Designing a minibinder for a DUF1905 domain

The target is a DUF1905 domain-containing protein from Alphaproteobacteria.

Target sequence: MTDLTLEFTAVLWASAGPGAWYFLTLPADSAAQIRFFRQRHPGFGTLRVTATLGGSRWATSLFPDKASGSFFLPVKADVRRREGLHPGIEATVSLTLSL

Starting binder: SDEDDFDDEVYEQIADAFSEIIQRFIRGEAPNNIAELRALRNELRRLLRLAKKRAEEIKERDDDDSGKDDFDALIDLLEDLLKAIEAQIKSALA

Backbone model:
């Protein structure tokens, strides 16, 4: 089995700058699981994920934060609208990473 | 052409480049003048063209749409940022 499924809760935040991006930062334990999974599966180059948040399910990518060793999950506008999400709102997300 | 591995190299290149753009924004290094905005717009347009081209190549070689779906998600992210940058350039020129 080459799937990793994990769940985490984090607070939505918006980046500074043009075209504000909206992210959830993975908690340290979730990030560690992903880093360990990547090390054990060398052919797994991209961090493509399926995310489930409330009633929404969508494909996206995790983006590594090299400074913290964590990852950012982008939350696109239609998901934010459907789920009533704003910066400062806490959300619980299930991620599936597959080879 | 049947040698697609688990990791699409073009996907990885585009995702890495996009991640670096996001990191610049997080570090407070987002473009703050028209020349920098235009440079970012041009980079995003190039990445978007590469992503769309690769997605079409995958679609033509394979009836399975799974690889295309992954590119569609990345394309959506690139288009969202490009729209925002283009709007900022338009505003700065008004």
């Amino acid at each position: 089995m080459t799937d990793l499924t994990l769940e985490f809760t984090a607070v939505l935040w918006a980046s500074a700058g043009p075209g504000a991006w909206y992210f959830l930062t993975l908690p340290a334990d979730s990030a560690a699981q992903i880093r360990f999974f990547r090390q054990r599966h060398p052919g797994f180059g991209t961090l493509r994920v399926t995310a489930t948040l409330g009633g929404s399910r969508w494909a996206t990518s995790l983006f590594p934060d090299k400074a913290s060793g964590s990852f950012f999950l982008p939350v696109k506008a239609d998901v934010r609208r459907r789920e009533g999400l704003h910066p400062g709102i806490e959300a619980t997300v299930s991620l599936t990473l597959s080879l | 052409s049947d040698e697609d591995d688990f990791d699409d190299e073009v996907y990885e290149q585009i995702a890495d480049a996009f991640s670096e753009i996001i990191q610049r924004f997080i570090r407070g290094e987002a473009p703050n003048n028209i020349a920098e905005l235009r440079a970012l717009r041009n980079e995003l347009r190039r990445l978007l063209r590469l992503a769309k081209k690769r997605a079409e190549e995958i679609k033509e070689r394979d009836d399975d749409d799974s690889g295309k779906d992954d590119f569609d998600a990345l394309i959506d992210l690139l288009e969202d940022l490009l729209k925002a940058i283009e709007a900022q350039i338009k505003s700065a020129l008004a």

Nothing here was measured in an experiment: all structures and effects on binding are computed predictions.

1. Q: What does I85R do in the binder's third helix? A: The mutant ranks level with the parent, which is kept. Isoleucine lies against the target's loop residue P18, whereas arginine hydrogen-bonds to the backbone of neighboring G19. The binder shifts, gaining some contacts and losing another, and the changes seem to cancel.

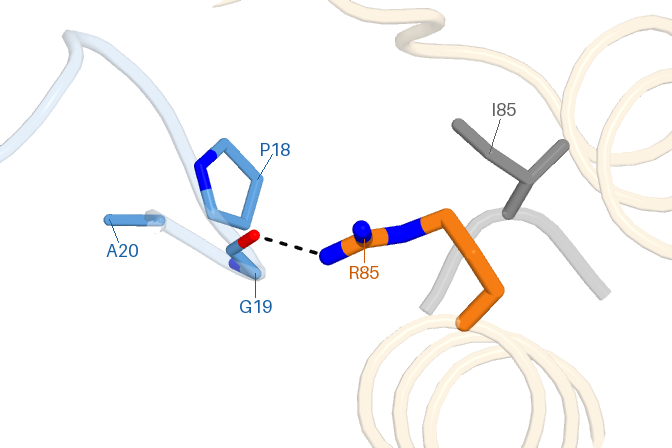
I85R near target P18 and G19, with the old side chain gray, the new one orange and target residues blue. These views use one predicted model apiece and draw its polar contacts as dashes; a bond that most other predictions lack is treated as absent in the text.

2. Q: How do Y11F and D70A fare together? A: The calculation disfavors them and cannot place the binder reliably. In the parent, first-helix Y11 rests against target T46 and R48 and hydrogen-bonds to S61, while third-helix D70 forms a salt bridge with R48. The mutant lacks both the hydroxyl and the charge, so either loss could be responsible.

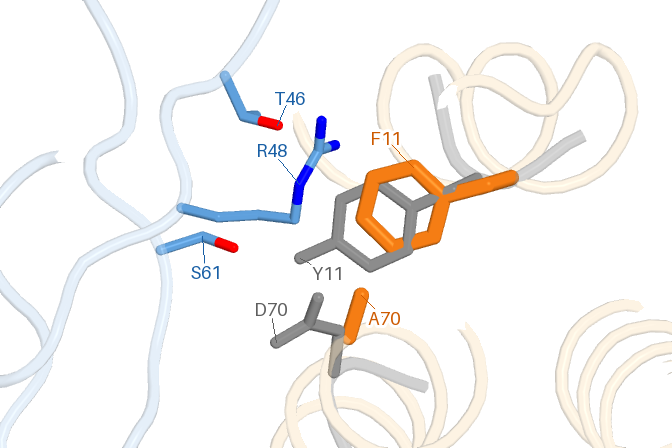
Y11F and D70A with target T46, R48 and S61.

3. Q: What about Y11G alone? A: It is inferior by the score, with no dependable binding pose. Glycine offers no side chain to target T46, R48 or S61, and its flexibility may also loosen the helix.

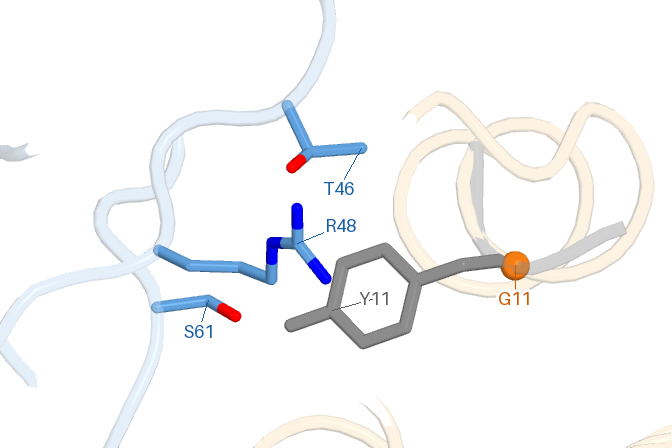
Y11G, overlaid on the parent's pose, with target T46, R48 and S61.

4. Q: What comes of Y11H with A30F? A: The score is essentially unchanged, and the parent stays. Histidine, another polar ring, keeps the contact with target R48 and the hydrogen bond to S61, though it loses T46. In a binder loop, A30 only grazes target G17 and P18, while phenylalanine covers both plus A16, with no net benefit for the pair.

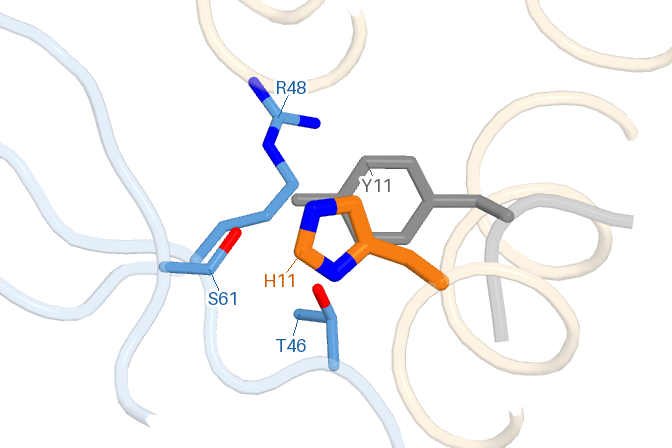
Y11H with target T46, R48 and S61.

5. Q: How does the third helix take D80N and L81M? A: This mutant ranks lower, and its placement is uncertain. Binder L81 sits against target W21, which D80 only brushes. Flexible methionine may fit the tryptophan less well, but the lost charge at position 80 could also matter.

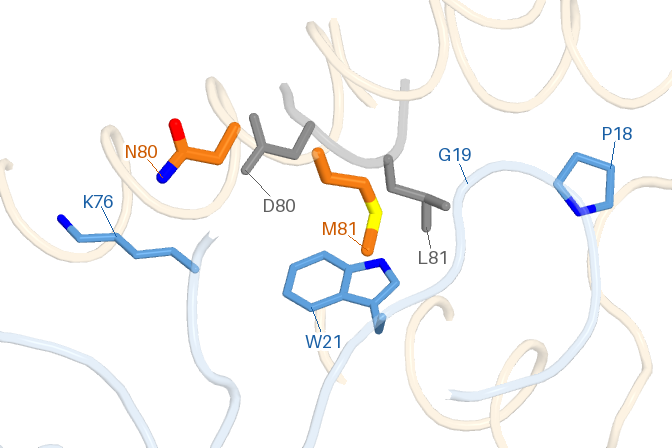
L81M and D80N with target P18, G19, W21 and K76.

6. Q: And Y11L with L81V? A: The pair is disfavored, and no trustworthy pose emerges. Leucine cannot make tyrosine's hydrogen bond to target S61, and the shorter valine may fall short of target W21. Their effects cannot be separated.

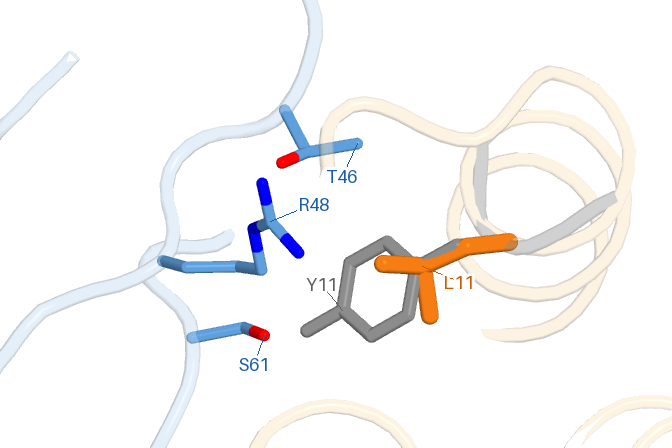
Y11L, overlaid on the parent's pose, with target T46, R48 and S61.

7. Q: What happens with Y11R and A73G? A: The mutant ties with the parent and is set aside. Arginine hydrogen-bonds to target T46 and S61 and lies along R48, perhaps offsetting the repulsion between the two positive charges. Glycine gives up only alanine's faint contact with target A59 and T60.

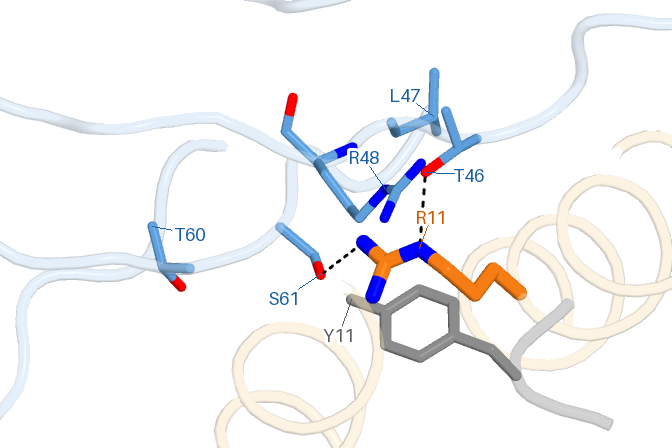
Y11R with target T46, R48 and S61.

8. Q: What if Y11H is paired with F6P? A: The calculation has no clear preference, so the parent remains. Proline loses the contact of binder F6 with target F44, and histidine now rests only against target T46. Neither the F44 contact nor the S61 hydrogen bond therefore looks indispensable, although every tolerated residue at binder position 11 is sizable and polar.

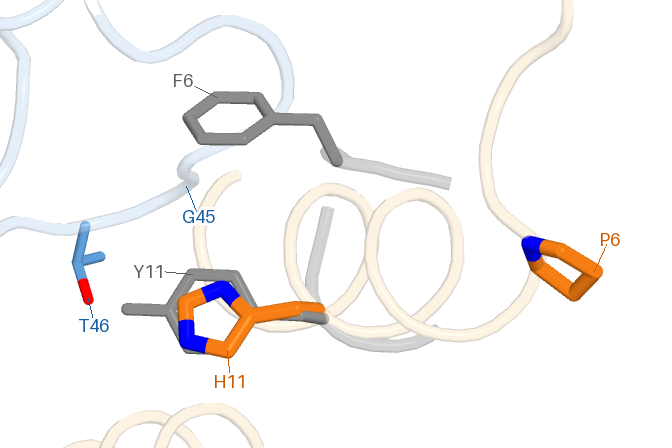
Y11H and F6P with target G45 and T46, the parent overlaid on the mutant's pose.

9. Q: What is the effect of A15S in the first helix? A: The rank holds steady, and the mutation is not kept. Alanine skims target F63, and serine skims both F63 and T46, its hydroxyl finding no hydrogen bond on the target. Elsewhere, binder D76 forms a salt bridge with target K76 without lifting the score.

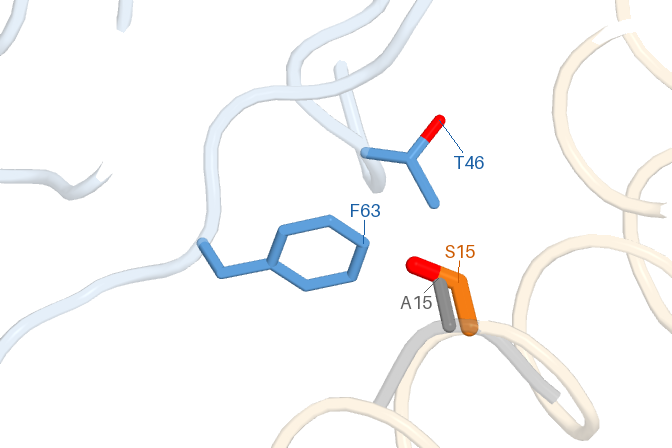
A15S with target T46 and F63.

10. Q: How do D7E and A84S compare with the parent? A: They score about equally and are dropped. Binder D7 hardly reaches target F44, and glutamate makes no lasting contact. Serine sits against target G19 just as alanine does, so that loop seems to accept either small residue.

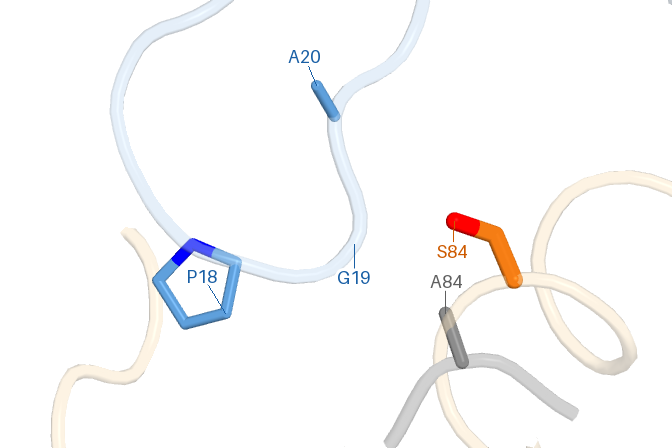
A84S with target P18, G19 and A20.

11. Q: And D7E with S19A? A: This pair is neither favored nor disfavored, leaving the parent in place. Glutamate again finds no partner, alanine touches target F63 more lightly than serine does, and binder I85 loses target P18. These contacts appear to contribute little.

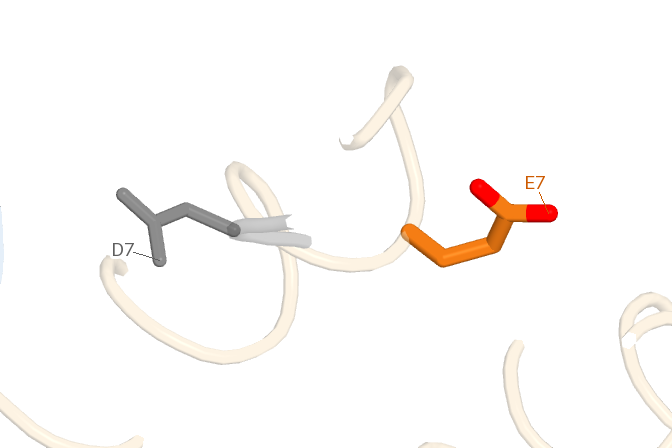
D7E, with the parent overlaid on the mutant's pose and no target residue near enough to draw.

12. Q: What does D80E change? A: The ranking hardly moves, and the parent is retained. Aspartate only brushes target W21, while the longer glutamate hydrogen-bonds to the backbone of target A77 and forms a salt bridge with target R80. The cost of shedding water and fixing a flexible side chain may cancel these gains.

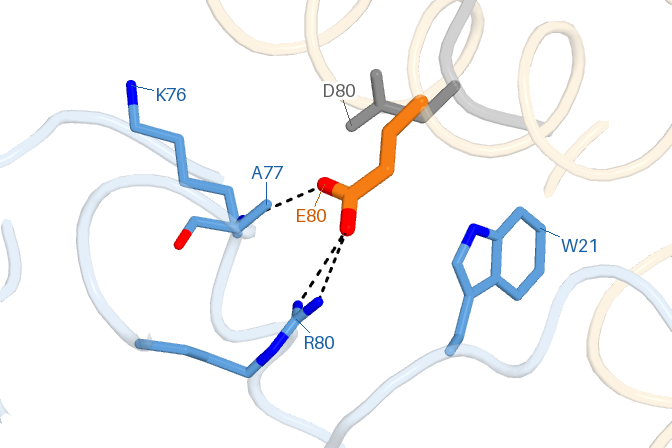
D80E with target W21, K76, A77 and R80.

13. Q: How do D8N and I26V fare in the first helix? A: The calculation strongly favors this mutant, which becomes the parent. Binder D8 has no stable partner, but asparagine meets target F44 and hydrogen-bonds to R48. Isoleucine touches target W13 and F72, and the smaller valine keeps only F72. Meanwhile binder E12 gains hydrogen bonds to target T46, and binder I21 reaches target W21. The helix may be seating better, though neither mutation can be credited alone.

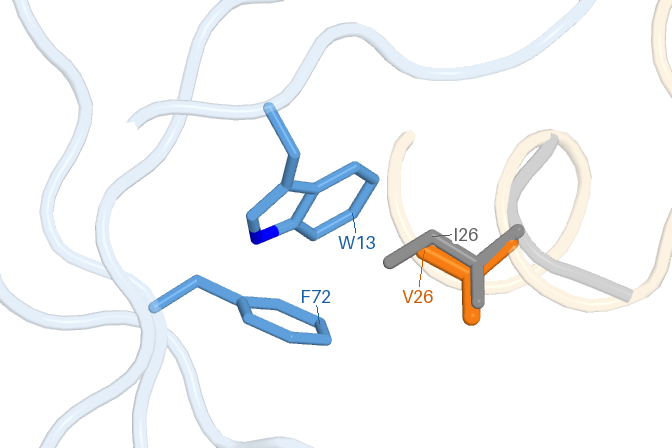
I26V with target W13 and F72.

14. Q: What follows from I21K with D76L? A: The mutant ranks far lower, with no reliable pose, and is discarded. Lysine brings a charge where binder I21 lies on target W21, and leucine cannot keep the salt bridge between binder D76 and target K76. Either mismatch could explain the drop.

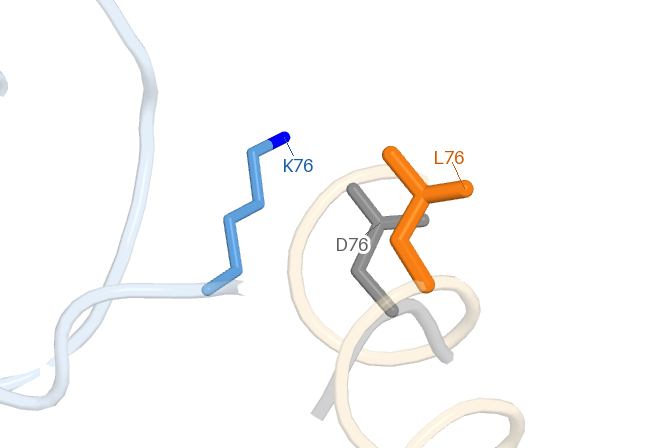
D76L, overlaid on the parent's pose, with target K76.

15. Q: What about D70E and Q88D in the third helix? A: They are inferior by the score, so the parent stands. Glutamate preserves the salt bridge with target R48. Where glutamine grazes target P18, aspartate presses against it and hydrogen-bonds to the G19 backbone. Binder D76 loses some contact with target K76, but the contacts do not clearly explain the decline.

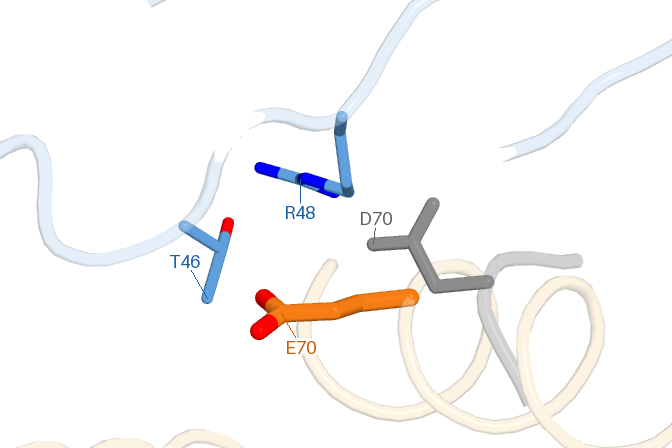
D70E with target T46 and R48.

16. Q: How does V26D with D76Q turn out? A: It is heavily disfavored and dropped, and the binder's position becomes uncertain. Aspartate puts a charge where valine meets the ring of target F72, probably at a cost in lost hydration. Glutamine also removes the salt bridge with target K76, so the blame may be shared.

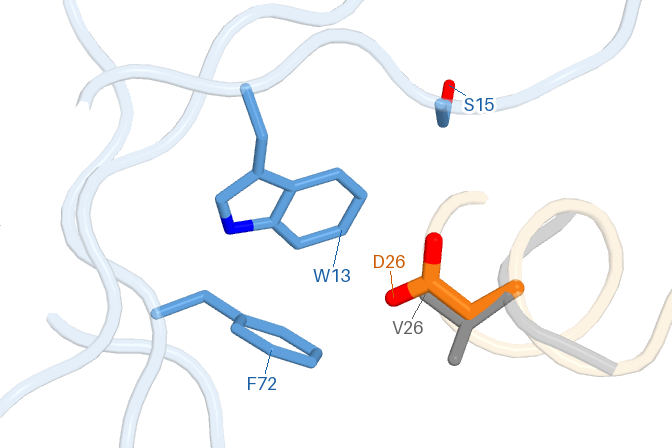
V26D, overlaid on the parent's pose, with target W13, S15 and F72.

17. Q: What does F25V do in the first helix? A: It ranks higher and is carried forward. Phenylalanine leans on target W21. Valine keeps that contact, adds G17 and forms a backbone-to-backbone hydrogen bond with it. Binder V26 gains target W13 and F23, and binder A30 gains P18, while binder Y11 and E12 lose some contacts around target G45 and T46. Less bulk probably lets this end of the helix settle closer.

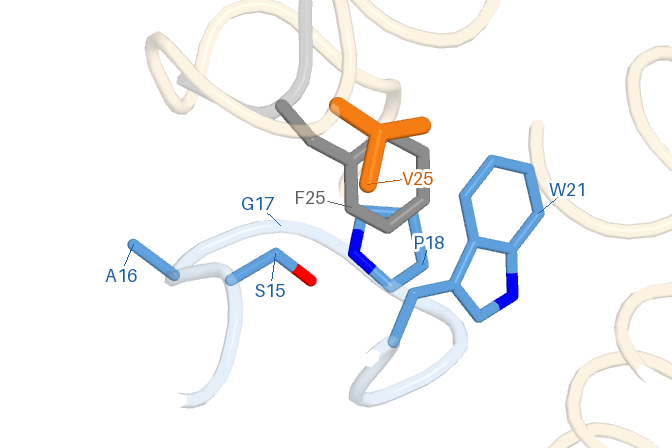
F25V with target G17, P18 and W21.

18. Q: What results from R27Y and A84G? A: The mutant is superior by the score and becomes the parent. Binder R27 has no consistent partner, whereas tyrosine hydrogen-bonds to target D65 and lies against it, A67 and F72. Glycine largely withdraws from alanine's contact with target G19. Binder I22 also gains target F72, and binder Q23 moves from target P64 to K66. Tyrosine, both aromatic and polar, plausibly suits this mixed surface, but it is not tested alone.

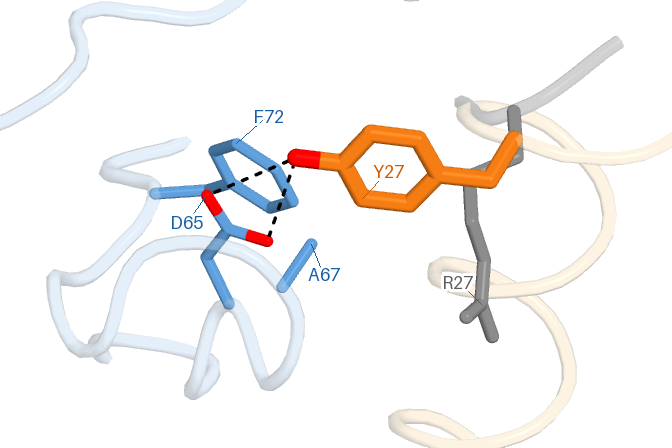
R27Y with target D65, A67 and F72.

The best design carries D8N, F25V, I26V, R27Y and A84G. It ranks far above the start, and its interface is predicted with confidence.

Final binder: SDEDDFDNEVYEQIADAFSEIIQRVVYGEAPNNIAELRALRNELRRLLRLAKKRAEEIKERDDDDSGKDDFDALIDLLEDLLKGIEAQIKSALA

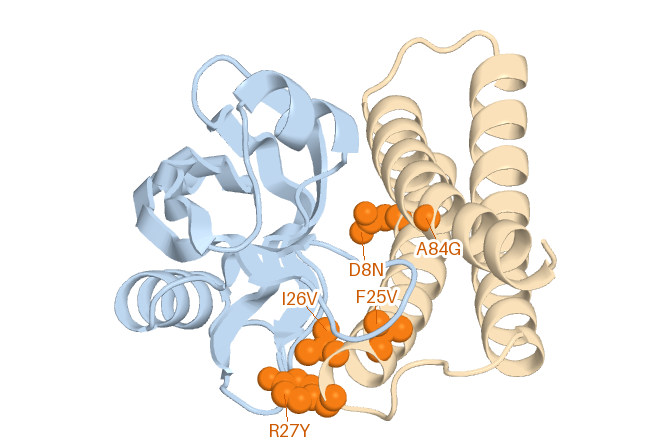
The final complex, with the target pale blue, the binder pale orange and the side chains that differ from the start as orange spheres.

What does this target want from a binder? The predictions favor a hydrophobic center, with binder F18, I21, I22, V25, V26, L77 and L81 covering target W13, W21, F23, F63, F72 and P74. Modest size suits this patch at binder position 25, where valine outranks phenylalanine, and perhaps at 26.

Around that center, they favor polar partners. Binder N8, E12 and D70 engage target R48, and binder D76 pairs with target K76. Binder position 11 suits a sizable polar residue, with tyrosine bonding to target S61, and the favored design has another tyrosine at 27, beside target D65 and F72.

The calculations caution against glycine at binder position 11. With less certainty, because these mutations come in pairs, they also weigh against nonpolar residues there, charges at 21 or 26, replacing L81, and removing the acids at 70 or 76. Extra polar contacts at 80 or 85 bring no predicted gain in binding by themselves.